Mutating a nanobody against a Bifidobacterium phage tail protein

An arginine near the C-terminus was the most distinctive residue of this site on the target, a phage tail protein from Bifidobacterium. It lay in a loop beside a proline, and the starting nanobody met it with a salt bridge, a hydrogen bond and hydrophobic packing.

Target sequence: MSDVVSAVVYPGKLNLTAQQFEQIFGWQFSANTRVEATSPIVEWEDKKPTDKKKLFDGKPAYEARGLEAAALDPTTGEHELQVKGVKVRVRQPVSIPRWTAFVPEGNVTVTFSAFNGTLNCSVLVDNLVPVQRPQAK

Starting nanobody: EVKLVESGGGLVQPGGSLRLSCAASGSILNFLIIGWYRQTPGKQRDLVADIIGRFRKSYGDSVKGRFTISRDNTKNTVYLQMNSLKPEDTAVYYCYGVSYDRKVYWGQGTQVTVSS

A model of the two together, with the target as the first chain:
């Protein structure tokens, strides 16, 4: 066994508005199943989860498991490219229907970290809103 | 308090061209979606074209290939270039926007008439 500890926690952090997030990344989030983000992220002690909510800037957060990030091809604006290795977290419990693209609302914190030589990205948003046109009238 | 004001409507012959403008009283970067619907008498408003986020343009099937949406962020204006106009394009064209806080804004509309 090789227990190579190459993990350097690299807390690259961007605090953005939703507008800035759109300009810099332009990612949209969707899933092929309904996503329920109803269980708060909790603290771990002795490699076991606890009942204590983990705090992100003093507030709890929820993991939206199953949401995938996509970017539009900047050449055409039409073809979507999957962005792998992105975790999506929200400030409030949400239920997100499948097949609908969502974008951030409010504040967005993008955190990059390296773990075991792999770059990881998390996107913590105040809220997610559907990319949805108004009904006429 | 954001307002959208359309301009550039009018009477044009079939095959002609027209350019609509929609000026926003605030920054158009505050809009998740900005674009155009149109309405003919007795029908619901139909999507003409819009821009979602940074790059994503969408067009109604009947205008694809003939109309082009664009925006100028420094002028807080979105444009609709309408080429190869047909009588069926006759409608009131409404600028609309959906902000990142989910508010919906509509302009007052501008009449486009395509007639011989």
């Amino acid at each position: 066994m090789s227990d190579v500890v190459s993990a350097v926690v690299y807390p690259g952090k961007l605090n953005l508005t939703a507008q800035q997030f759109e300009q810099i990344f332009g990612w949209q989030f969707s899933a092929n199943t309904r996503v329920e983000a109803t269980s708060p992220i909790v603290e771990w002690e002795d490699k076991k989860p606890t009942d204590k909510k983990k705090l992100f800037d003093g507030k709890p957060a929820y993991e939206a498991r199953g949401l995938e990030a996509a970017a539009l091809d900047p050449t055409t604006g039409e073809h979507e490219l999957q962005v792998k290795g992105v975790k999506v977290r929200v400030r409030q419990p949400v239920s997100i229907p499948r097949w609908t693209a969502f974008v951030p609302e409010g504040n967005v914190t993008v955190t990059f970290s390296a773990f075991n030589g792999t770059l990881n990205c998390s996107v913590l948003v105040d809220n997610l809103v559907p990319v949805q046109r108004p009904q006429a009238k | 308090e954001v307002k959208l004001v359309e301009s550039g409507g009018g009477l044009v012959q079939p095959g002609g061209s027209l350019r609509l403008s929609c000026a926003a009283s605030g920054s158009i970067l505050n809009f998740l979606i900005i674009g155009w619907y149109r309405q003919t008498p007795g029908k619901q408003r139909d999507l003409v074209a819009d821009i979602i986020g940074r790059f994503r343009k969408s067009y109604g099937d009947s205008v694809k290939g003939r109309f082009t949406i664009s925006r100028d962020n420094t002028k807080n204006t979105v444009y609709l270039q309408m080429n190869s106009l047909k009588p069926e394009d006759t409608a009131v064209y409404y600028c609309y926007g959906v902000s990142y806080d989910r508010k919906v804004y509509w302009g007052q509309g501008t009449q486009v008439t395509v007639s011989s």

All structures and outcomes here were computed, and none was measured in a lab. Numbering is sequential along each chain, with no antibody scheme, and every mutation is in the binder.

1. L32T+I52R decreased predicted affinity relative to the start. L32 in CDR1 had rested against target V103, and I52 in CDR2 against target V131. The mutant could not be placed reliably on the target. Polar or charged side chains probably suited these valines poorly, though either mutation could have been responsible.

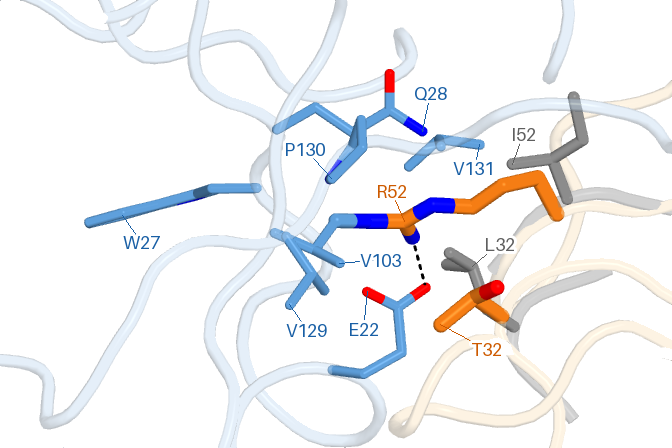
L32T+I52R near target V103, V129 and V131, with old side chains in gray, new ones in orange and target residues in blue. In every panel, a dashed line is a polar contact in that particular model; the text goes by what most predictions agree on, which may be fewer bonds.

2. With R54Y+Y96H, the modelled interaction got much weaker. R54 in CDR2 had lain along target helix residues E22 and Q23, hydrogen bonding to the Q23 backbone, while Y96 in CDR3 had contacted target P134. No dependable complex emerged. Tyrosine cannot reproduce arginine's hydrogen bonding, and histidine offers proline a smaller ring, so both may have contributed.

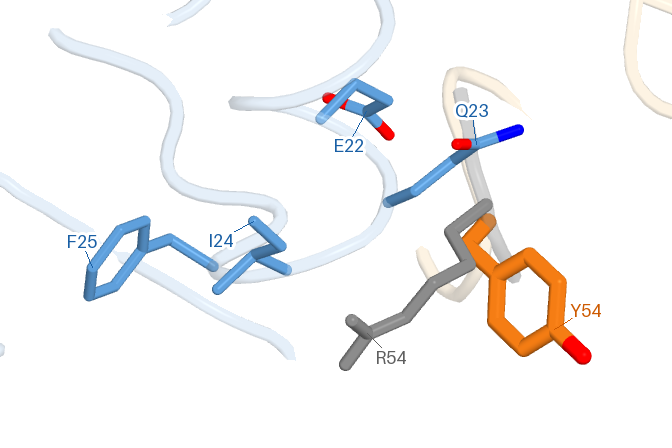
R54Y beside target E22, Q23, I24 and F25.

3. L32G+G53W was predicted to diminish binding sharply. The first mutation removed the side chain that met target V103, and the second put a bulky ring in CDR2, where glycine had only grazed target E22. A cavity or crowding could explain the loss, but the mutant's position was too uncertain to tell.

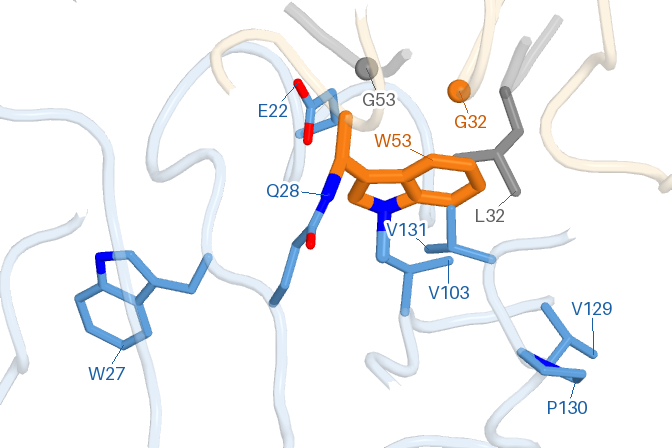
L32G+G53W with target E22, W27, Q28 and V103.

4. I33K alone caused a large decrease in predicted affinity, so the start remained the best design so far. I33 in CDR1 had leaned against target R133, and the lysine variant had no clear binding mode. A positive charge there would plausibly repel the arginine and compete for its salt bridge partner, binder D50.

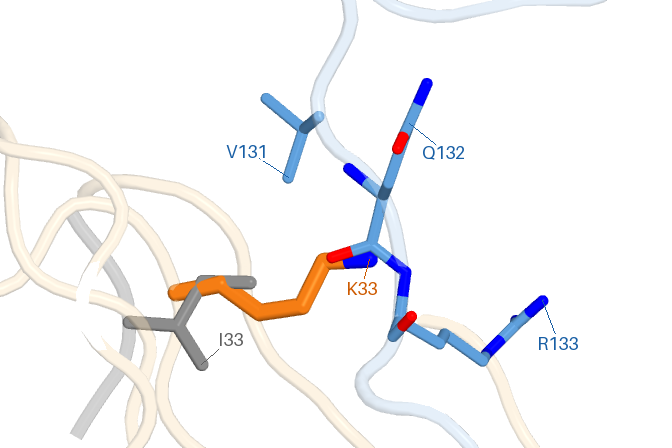
I33K next to target V131, Q132 and R133.

5. D101S+R102Q increased predicted affinity and became the best design so far. In CDR3, R102 had formed a salt bridge with target E105. Glutamine gave that up, stayed against target V129 and gained a hydrogen bond to the backbone of target P130. Position 101 only brushed E105 before and after, although removing an acid near a glutamate may have eased repulsion. Neither mutation was tested alone, and both were carried forward.

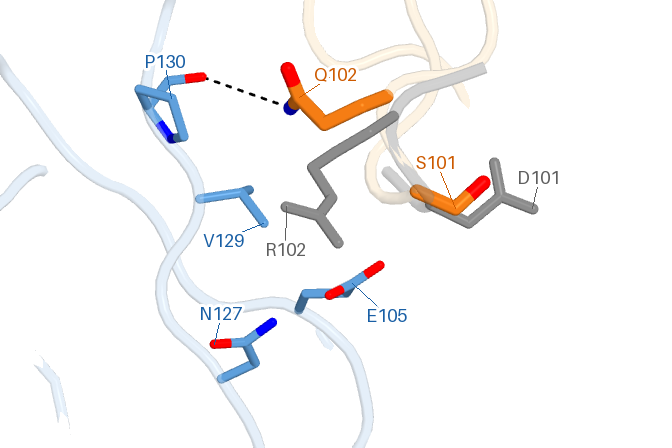
D101S+R102Q with target E105, V129 and P130.

6. Y96F made the modelled interaction weaker than in design 5. The ring still met target P134 without its hydroxyl. Elsewhere, binder R56 lost its packing with target Q28 and L72 and switched its salt bridge from E80 to E78, while binder I33 gained contact with target Q132. The hydroxyl may have helped seat the nanobody, but the local contacts did not show how.

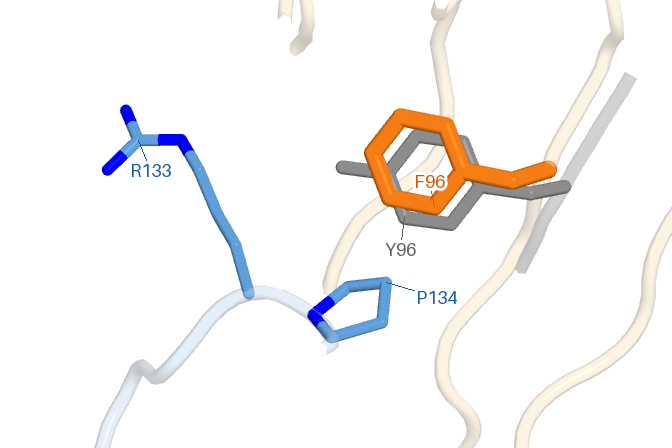
Y96F beside target R133 and P134.

7. Predicted affinity fell steeply with Y96H. Tyrosine had packed against target P134, whereas the histidine variant found no convincing position on the target. This mutation, also part of design 2, was thus damaging by itself, perhaps because a smaller, more polar ring covered the proline poorly.

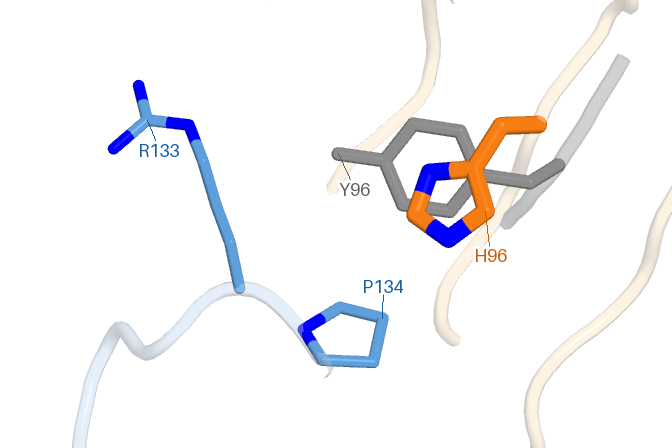
Y96H with target R133 and P134.

8. G53P+R56Q greatly weakened the modelled interaction. In CDR2, R56 had hydrogen bonded to target Q28, touched L72 and paired with the charge of E80. Glutamine cannot make that salt bridge, and proline would restrict the binder backbone near target E22. With no trustworthy structure for the mutant complex, both explanations remained open.

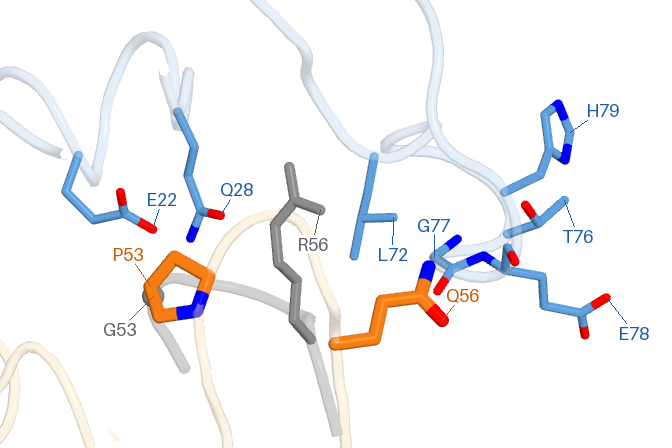
G53P+R56Q, overlaid on the earlier design's pose, with target E22, Q28 and L72.

9. Y100H was predicted to diminish binding. The CDR3 tyrosine had covered target A18, Q19 and E22 on the helix, along with V103. Histidine left that patch and only skimmed target E105 and V129. Binder I33 picked up target V131 and Q132, but binder R56 lost L72. Losing the helix packing seemed the likeliest cost.

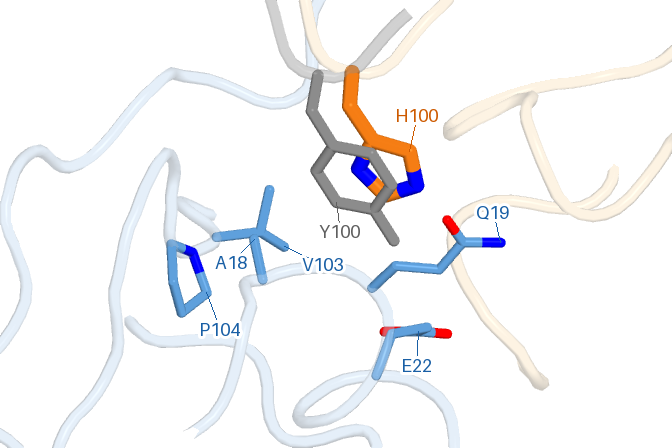
Y100H near target A18, Q19, E22 and V103.

10. L29F+I33R lowered predicted affinity by a wide margin, leaving design 5 as the best design so far. In CDR1, L29 had made only glancing contact with target Q19 and Q23, while I33 had sat against target R133. The new arrangement was uncertain. The resemblance to I33K suggested charge repulsion again, although the larger ring at 29 could not be cleared of blame.

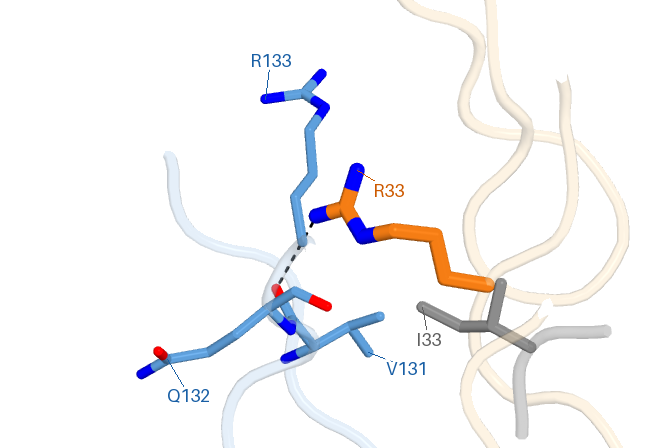
I33R beside target V131, Q132 and R133.

11. With F55H, the modelled interaction got stronger, and the mutation was kept. The CDR2 phenylalanine had touched target L72 and P74, and histidine retained only L72. The contacts did not explain the gain, though a more polar ring may have been easier to leave partly in water.

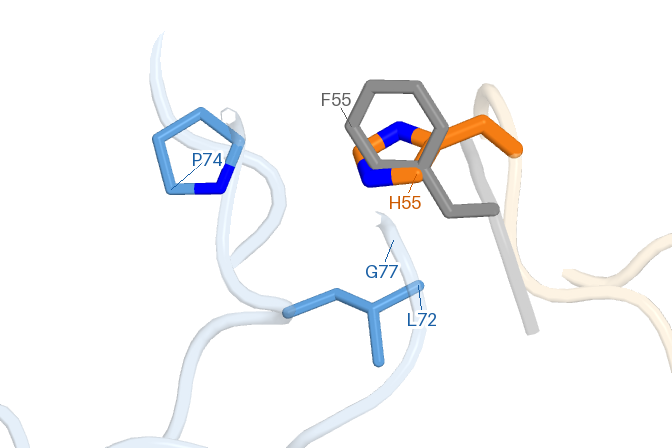
F55H with target L72, P74 and G77.

12. Y100I brought a large drop in predicted affinity from design 11. Tyrosine had spanned target A18, Q19 and V103, and the isoleucine variant could not be positioned with confidence. Hydrophobicity alone was apparently insufficient here, since a short, branched side chain lacks the reach and flat face of the ring.

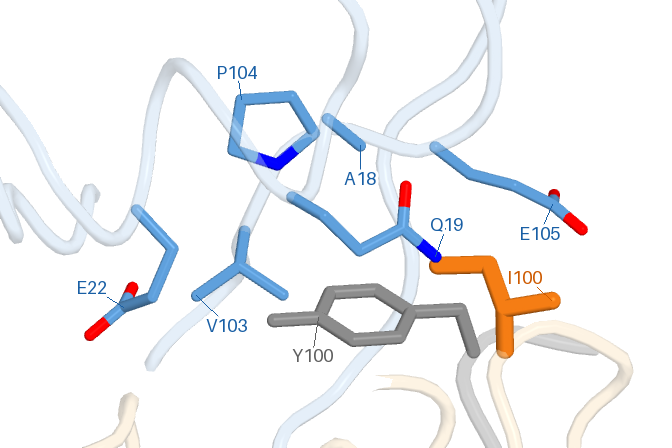
Y100I, overlaid on the earlier design's pose, with target A18, Q19, E22 and V103.

13. S58R+Y96N was predicted to diminish binding severely. S58 in CDR2 had hydrogen bonded to target R133, and arginine instead pressed a like charge against it. Asparagine at 96 scarcely reached target P134, although binder V98 gained contact with that proline. Binder R54 also lost a hydrogen bond to the target F25 backbone, and binder Y100 lost target Q19. Repulsion and the missing ring probably both mattered, but their effects were not separated.

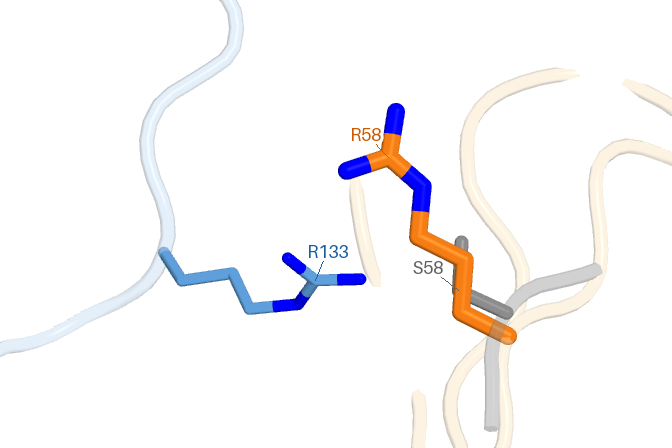
S58R next to target R133.

14. Y96F, now made on design 11, again decreased predicted affinity. Contact with target P134 survived, but binder R54 lost its bond to the target F25 backbone and binder H55 came away from target L72. On both backgrounds, removing the hydroxyl disturbed CDR2, which suggested an indirect role in orienting the binder.

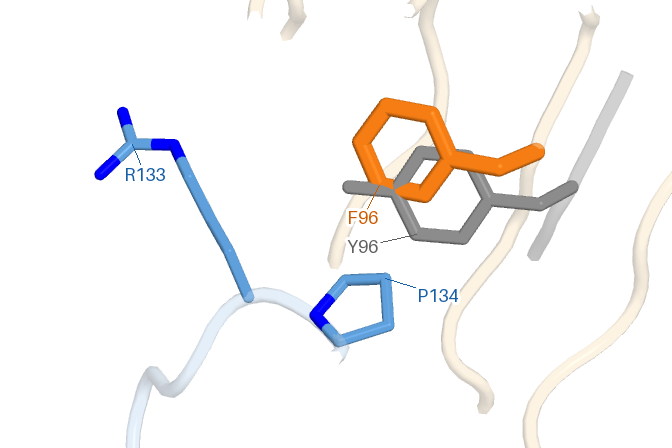
Y96F shown with target R133 and P134.

15. R54K+Y100F strengthened the modelled interaction over design 11, and both mutations were kept. K54 preserved the packing along target E22 and Q23, the hydrogen bond from its own backbone to E22 and the bond to the Q23 backbone, but dropped those to the I24 and F25 backbones. F100 stayed on target A18 and Q19 and exchanged V103 for E22. The ring may have fitted the helix better, though neither mutation could be credited alone.

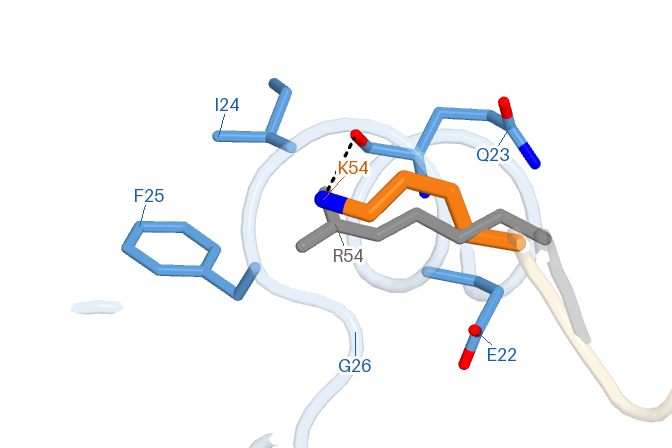
R54K beside target E22, Q23, I24 and F25.

Design 15 was the best overall. It carried R54K+F55H+Y100F+D101S+R102Q, its interface was modelled with confidence, and its predicted affinity was far higher than that of the start.

Final nanobody: EVKLVESGGGLVQPGGSLRLSCAASGSILNFLIIGWYRQTPGKQRDLVADIIGKHRKSYGDSVKGRFTISRDNTKNTVYLQMNSLKPEDTAVYYCYGVSFSQKVYWGQGTQVTVSS

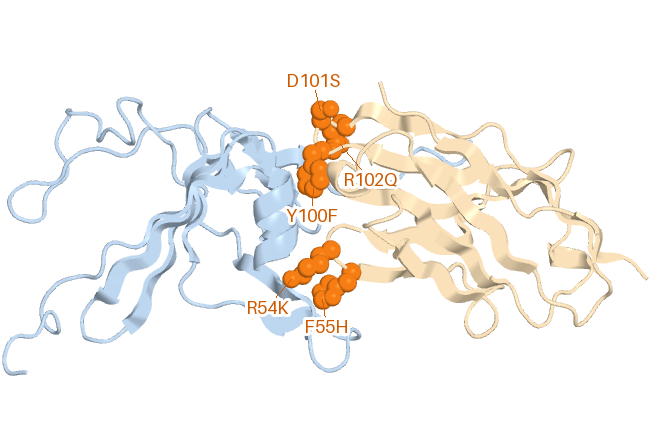
The whole final complex, with the target in pale blue, the binder in pale orange and side chains that differ from the start as orange spheres.

The predictions favored a binder that enclosed target R133 and P134. Around the arginine, binder D50 supplied a negative charge, S58 a hydrogen bond, and I33 and L47 nonpolar surface. Binder Y96, V104 and W106 surrounded the proline, while Y37 bonded to its backbone. Tyrosine at 96 outperformed phenylalanine and histidine, but several of these other positions were never varied, so their roles rested on contacts alone.

Along the target helix, the favored designs had tyrosine or phenylalanine at binder position 100 and a long basic residue at 54. Against the strands, they kept aliphatic residues at 32 and 52, histidine at 55 on target L72, arginine at 56 paired with target E80, and neutral polar residues at 101 and 102. The changes to avoid, by these predictions, were a positive charge near target R133 and smaller side chains at binder positions 96 or 100. Paired mutations also argued, less firmly, against shrinking binder L32 or replacing G53 with something bulky or rigid.